# Reading a nanobody's interface with YjaB

The starting design is a 112-residue nanobody that lays its three CDR loops and part of its framework against YjaB, a putative N-acetyltransferase from Oscillospiraceae.

Target: MIKPYTPDCQDRVMAIWLESTVQGHPFLPRAYWEKNFPVVRDQYLPSAETTLYVEDGKILGFLSLIDGTFIGALFVDPAHQGKGVGRALVEDAKGRYPQLTLAVYAQNTGAIGFYQRMGFQVVTEQPNEDSGLPELLMAWQREN

Starting nanobody: EVQLVESGGGLVQAGGSLRLSCVASGINIEYSRLAWYRQPPGNERDWVATIWGDLTDYADSVKGRFTVSRDNAKNTLYLQMNSLEPEDTATYYCWDRRKFIWGQGTLVTVSS

This is the structural model for those sequences.
Amino acid sequence: MIKPYTPDCQDRVMAIWLESTVQGHPFLPRAYWEKNFPVVRDQYLPSAETTLYVEDGKILGFLSLIDGTFIGALFVDPAHQGKGVGRALVEDAKGRYPQLTLAVYAQNTGAIGFYQRMGFQVVTEQPNEDSGLPELLMAWQREN
Amino acid sequence: EVQLVESGGGLVQAGGSLRLSCVASGINIEYSRLAWYRQPPGNERDWVATIWGDLTDYADSVKGRFTVSRDNAKNTLYLQMNSLEPEDTATYYCWDRRKFIWGQGTLVTVSS
Repeated sequence: MIKPYTPDCQDRVMAIWLESTVQGHPFLPRAYWEKNFPVVRDQYLPSAETTLYVEDGKILGFLSLIDGTFIGALFVDPAHQGKGVGRALVEDAKGRYPQLTLAVYAQNTGAIGFYQRMGFQVVTEQPNEDSGLPELLMAWQREN
Repeated sequence: EVQLVESGGGLVQAGGSLRLSCVASGINIEYSRLAWYRQPPGNERDWVATIWGDLTDYADSVKGRFTVSRDNAKNTLYLQMNSLEPEDTATYYCWDRRKFIWGQGTLVTVSS
């Protein structure tokens, strides 16, 4: 079941974020993500439009939109990957907005493959402003 | 040190146009994801538009009337506002989420 985020879900969402982002980015040290944890918790998450995937009373993943329809986060509990949670969250966002955009590190080939299967196309590649590593800007737009 | 400085606000009649500028220092706007937000009097800041590379996005309330753009040589972000309505009255801010930096804001007042 897809449902909106509420502030009482913060701890669980942050746990999924940290566990999943570290797993998905072996090319960056854990310390990089831990340094960013307070910014994500206190600044990004409260100002985002976040939706949750909930099954049997347990949050299994979330998607956050920021600064318009940019997907700032899509994370699935590592224990529940491969069950279509990520697909369900992205399809829900597609039902709500006629376009979506995101960035993925070029080295995150799994995420690139996932978003390409979801109909996103690579628009450009550029250095990440913070890490300096290459990232791809990807976009999806609803067809008429 | 990262700084964003907005300008170009003022008083304009409904139906008029204004162009806002946001001069950036300490970042390269070519690779930055930058957004315009606005804060109507007595209200929270609302998202207006985002630019990142060749990608742009707009709030429904301004789509077709506002255009975000940048000049990389001047390291400046712009917001072209056409067909202004009284509901567009607000302080307009440019925003860099990754740096968590706001500009000081520039006031736009649209009179009926």

Numbering is sequential along each chain, not an antibody scheme, and residues belong to the binder unless marked as the target's. Arg33, Tyr37, Trp47, Thr50 and Trp95 surround target Asp67. CDR2 lies across the target's strands, while CDR3 reaches both a helix and an acidic loop.

All structures here are computer models, and all binding effects are predicted from them rather than measured. Each mutant is made from the best design so far and compared with it.

## The strand surface and target Asp67

Leu55Phe enlarges a CDR2 side chain resting on target Thr101, Val123 and Leu137. The mutant's predicted affinity is lower than the starting design's. Phe55 keeps target Thr101 and reaches target Ala139 but leaves the other two, suggesting that the ring fits this patch less well.

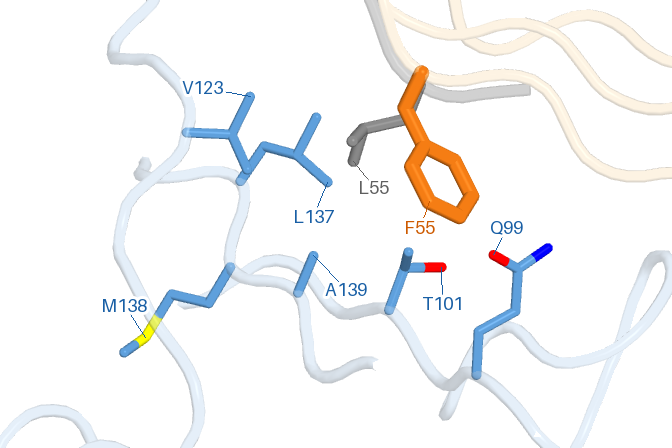
Leu55Phe near target Thr101, Val123 and Leu137, with the old side chain gray, the new one orange and target residues blue. Each close-up shows one of several predicted models, with close polar atoms joined by dashes; the text follows the consensus of the predictions, so the two can differ.

Arg33Val replaces a CDR1 residue that forms a salt bridge with target Asp67 and leans on target Phe70. Predicted affinity is reduced. Valine makes neither contact, and Trp47 and Thr50 lose their hydrogen bonds to the target Asp67 backbone, so the arginine probably helps organize this cluster.

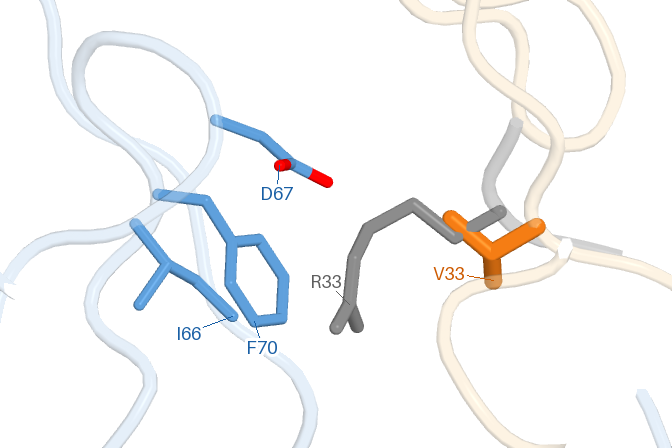
Arg33Val beside target Ile66, Asp67 and Phe70.

Leu55Ser with Arg98Ser changes the leucine on the strands and a CDR3 arginine paired with target Glu135. The result is a looser binder in the model. The nanobody sits differently, with Ser55 hydrogen bonding to target Gln43 and Ser98 to target Asp67. Removing two anchors may have unsettled the original arrangement.

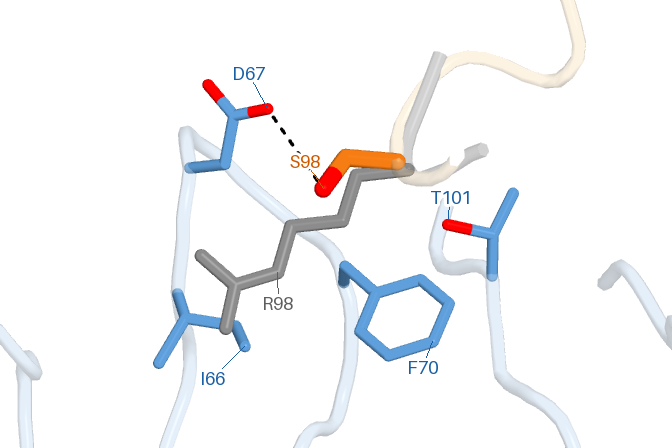
Arg98Ser near target Asp67, Phe70 and Thr101, with the old binder overlaid on the new pose.

## The acidic loop

Lys99Arg alters a CDR3 residue lying against target Glu129. Predicted affinity is higher, and this becomes the best design so far. Arg99 forms a salt bridge with that glutamate, Asp96 no longer sits close to it, and Arg98 switches from target Glu135 to target Asp130. The broad guanidinium group likely pairs better with this loop.

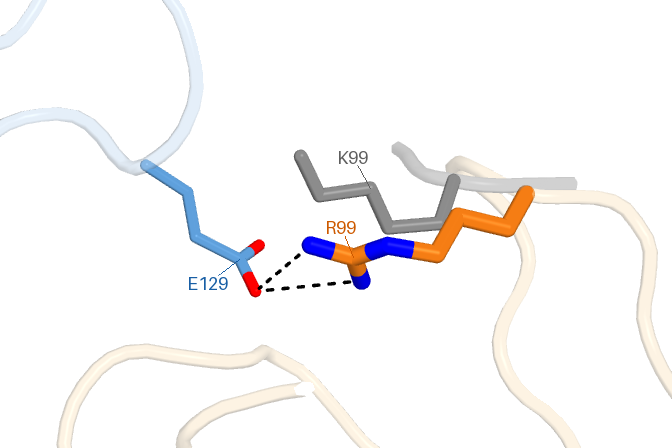
Lys99Arg beside target Glu129.

## CDR2 and the flanks of CDR3

Thr50Leu with Phe100Gly changes a hydrogen bond partner of the target Asp67 backbone and a CDR3 ring touching target Gln43. Modelled affinity is greatly reduced. Leucine's side chain cannot make that bond, and glycine offers almost no packing. Either loss could be responsible.

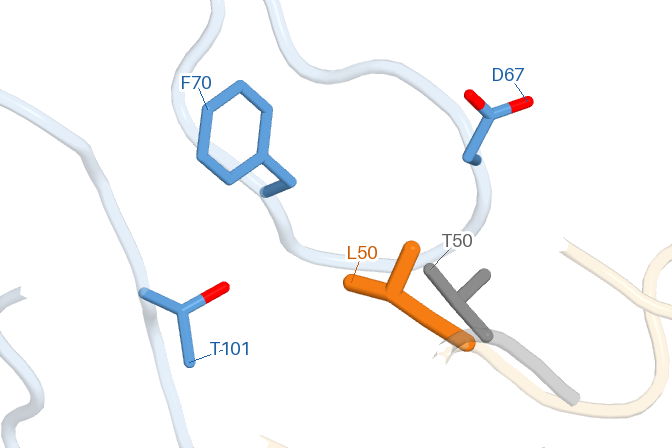
Thr50Leu near target Asp67, Phe70 and Thr101.

Asp57Phe with Phe100Asp replaces the same ring, plus a CDR2 aspartate that hydrogen bonds to the backbone and side chain of target Thr69. The result is predicted to bind far more loosely. The model cannot place this nanobody reliably, so there are no new contacts to interpret.

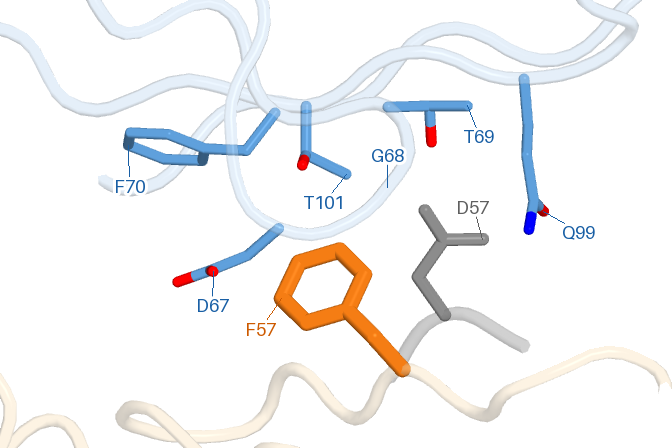
Asp57Phe with target Thr69, Gln99 and their neighbors.

Trp52Gln with Gly53Leu alters adjacent CDR2 residues: the tryptophan covers target Phe70, Ala103 and Leu137, while the glycine grazes target Gln126 and Leu137. Predicted affinity is lower than that of the best design so far. Gln52 retains only target Leu137, and Leu53 meets target Val123. Uncovering target Phe70 may outweigh the added contact.

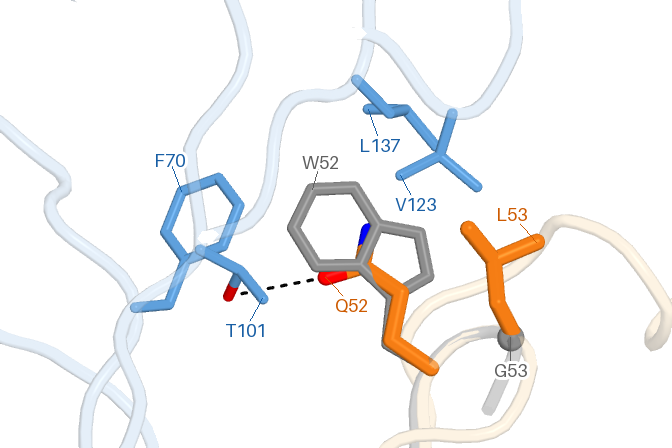
Trp52Gln and Gly53Leu near target Phe70, Val123 and Leu137, with the old binder overlaid on the new pose.

Thr50Ile with Asp54Gln changes the threonine bonded to target Asp67 and an aspartate skimming target Val123 and Thr124. Computed affinity is sharply reduced. Gln54 stays peripheral, while Ile50 loses the hydrogen bond. As with Leu50, the bond from Asp57 to the target Thr69 backbone also disappears. This points to the threonine hydroxyl, although neither mutant isolates it.

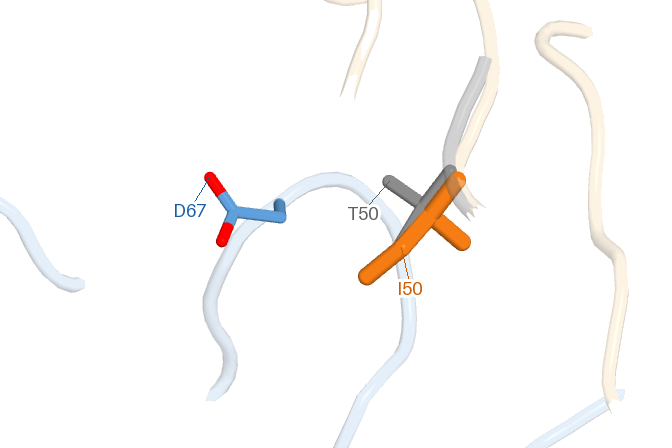
Thr50Ile beside target Asp67.

Arg98Leu with Arg99Gly replaces two arginines that form salt bridges with target Glu129, the first also with target Asp130. The result is a much looser binder in the model. Leu98 touches both acids without balancing their charge, Gly99 makes no lasting contact, and Asp96 again sits near target Glu129. Lost charge pairing is the likely cause.

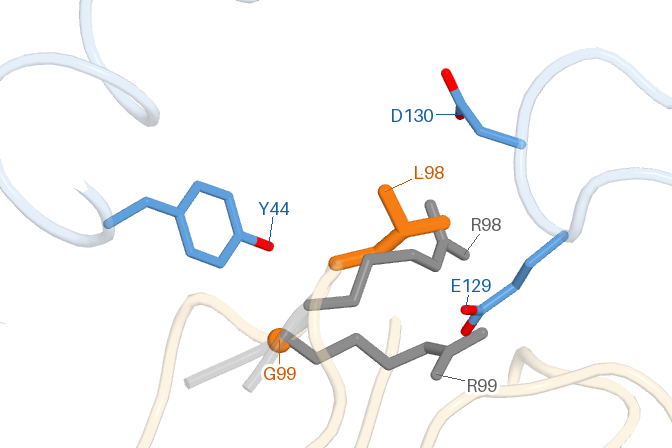
Arg98Leu and Arg99Gly with target Tyr44, Glu129 and Asp130.

Gly53Asp with Thr56Ser changes the glycine near target Gln126 and a threonine whose backbone bonds to target Gln99. Predicted affinity is lower. Ser56 keeps that bond and Asp53 reaches target Thr124, but Tyr31 loses its bond to target Gln126, and Leu55 leaves target Thr101 and Val123. Accommodating the aspartate may disturb these neighbors.

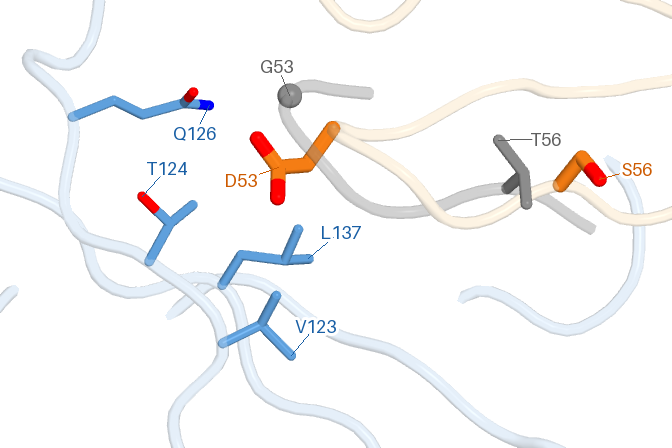
Gly53Asp and Thr56Ser with target Val123, Thr124, Gln126 and Leu137.

Trp52His with Gly53Asn revisits the tryptophan over target Phe70, Ala103 and Leu137 and the glycine beside it. Modelled affinity improves, and both mutations are carried forward with Arg99. His52 still covers target Phe70 and Leu137, while Asn53 nestles against target Thr124 and Leu137 and hydrogen bonds to target Gln126. The pair plausibly adds a polar contact while preserving the important packing.

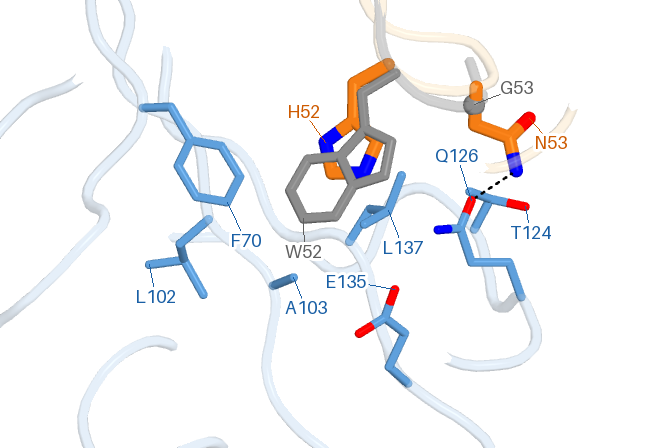
Trp52His and Gly53Asn among target Phe70, Thr124, Gln126 and Leu137.

## The helix face and the interface rim

Asn28Asp with Arg97Lys changes a CDR1 residue that brushes target Glu129 and a CDR3 arginine against target Tyr44, Ser47 and Ile66, bonded to the backbones of the first two. The result is predicted to bind far more loosely. Lys97 keeps a bond to the target Ser47 side chain but loses the backbone bonds and the packing against that serine. Asp28 has no stable contact. A poorer fit on the helix, or added negative charge near the acidic loop, could contribute.

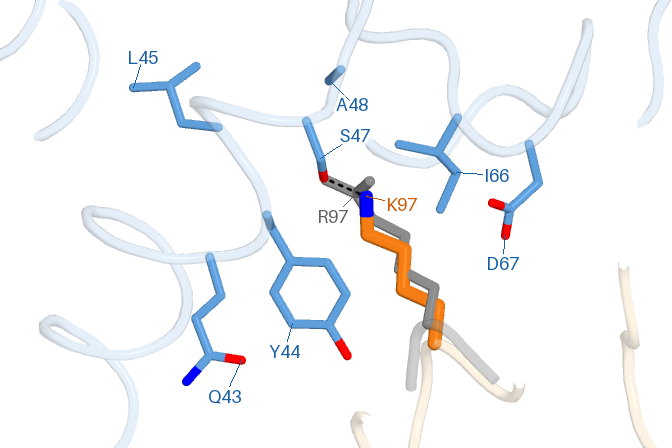
Arg97Lys near target Tyr44, Ser47 and Ile66.

Asp54Val replaces a CDR2 rim residue that now has no consistent contact. Predicted affinity is higher, so the valine stays. It only grazes target Val123, and the contacts do not explain the gain. Removing a negative charge near an acidic target is one possibility.

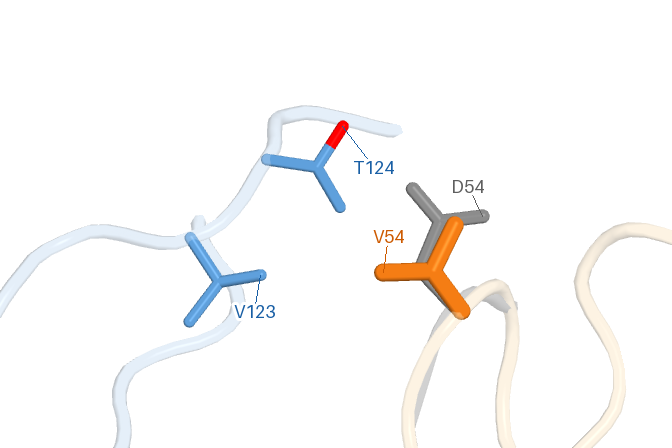
Asp54Val beside target Val123 and Thr124.

His52Leu with Arg97Leu changes the histidine on target Phe70 and Leu137 and the arginine bonded to target Tyr44 and Ser47. Computed affinity improves, and both leucines are kept. Leu52 holds the histidine's partners, while Leu97 fits against target Tyr44, Ser47 and Ile66 without the arginine's hydrogen bonds. Nonpolar packing apparently suffices at both sites, though their contributions cannot be separated.

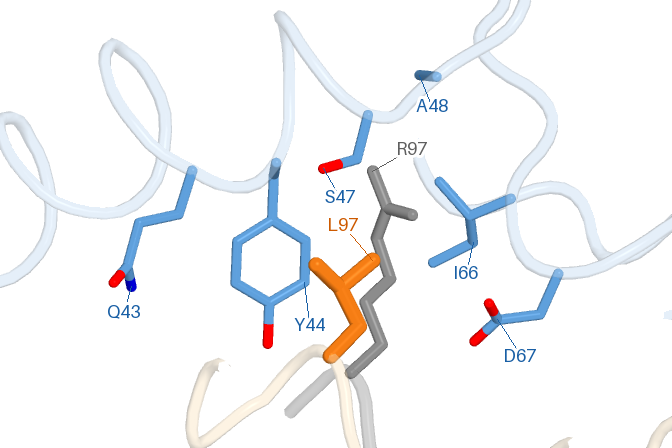
Arg97Leu against target Tyr44, Ser47 and Ile66.

Leu97Phe puts a ring where leucine meets target Tyr44, Ser47 and Ile66. The result is expected to bind about as tightly as the best design so far, which keeps its leucine. Phe97 touches the same residues, and Arg98 regains bonds to target Tyr44 and Glu129 without evident benefit. This patch seems to accept either hydrophobic shape.

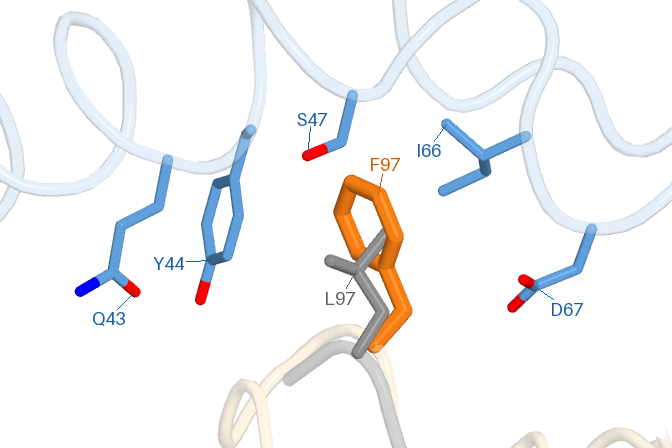
Leu97Phe against target Tyr44, Ser47 and Ile66.

## The edge at target Thr69 and Gln99

Thr56Asn with Asp57Leu changes the CDR2 residues that hydrogen bond to target Gln99 and Thr69, respectively. Predicted affinity is much lower. Asn56 has no steady partner, and Leu57 rests on target Gln99 and Thr101 instead of bonding to target Thr69. Here, packing seems a poor substitute for hydrogen bonds.

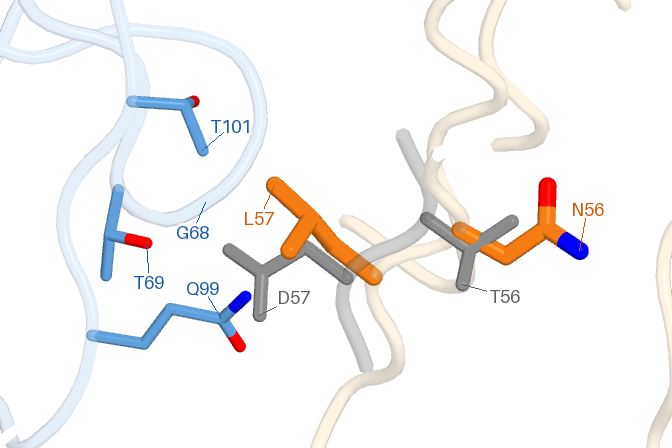
Thr56Asn and Asp57Leu near target Thr69, Gln99 and Thr101.

## The whole interface

The best design overall carries Trp52Leu, Gly53Asn, Asp54Val, Arg97Leu and Lys99Arg. Its interface is confidently modelled, and its predicted binding is far better than the starting design's.

Final nanobody: EVQLVESGGGLVQAGGSLRLSCVASGINIEYSRLAWYRQPPGNERDWVATILNVLTDYADSVKGRFTVSRDNAKNTLYLQMNSLEPEDTATYYCWDLRRFIWGQGTLVTVSS

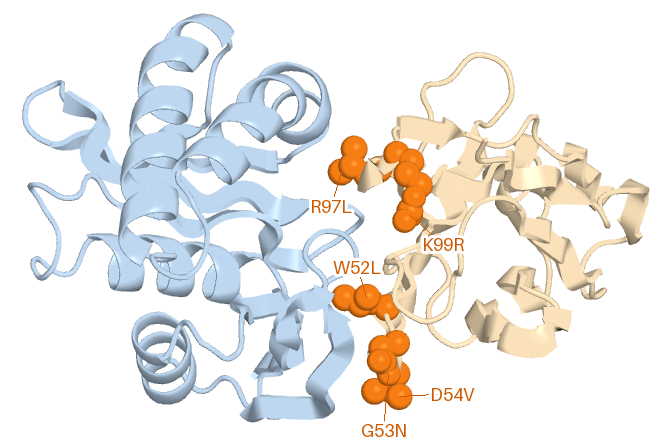
The final complex, with the target pale blue, the binder pale orange and side chains that differ from the start as orange spheres.

The predictions favor a polar center around target Asp67 and Thr69, supplied by Arg33, Thr50 and Asp57 alongside the untested Tyr37, Trp47 and Trp95. Around it, they favor leucines at 52 and 55 on the strands, leucine or phenylalanine at 97 on the helix, a neutral asparagine at 53 toward target Gln126, and valine over aspartate at 54. Arginines at 98 and 99 suit the acidic loop.

Many of these preferences come from paired mutations, so they are less certain individually. With that caveat, the predictions argue against making positions 33, 50 or 57 hydrophobic, putting phenylalanine at 55 or aspartate at 53, and stripping the positive charge that faces target Glu129 and Asp130.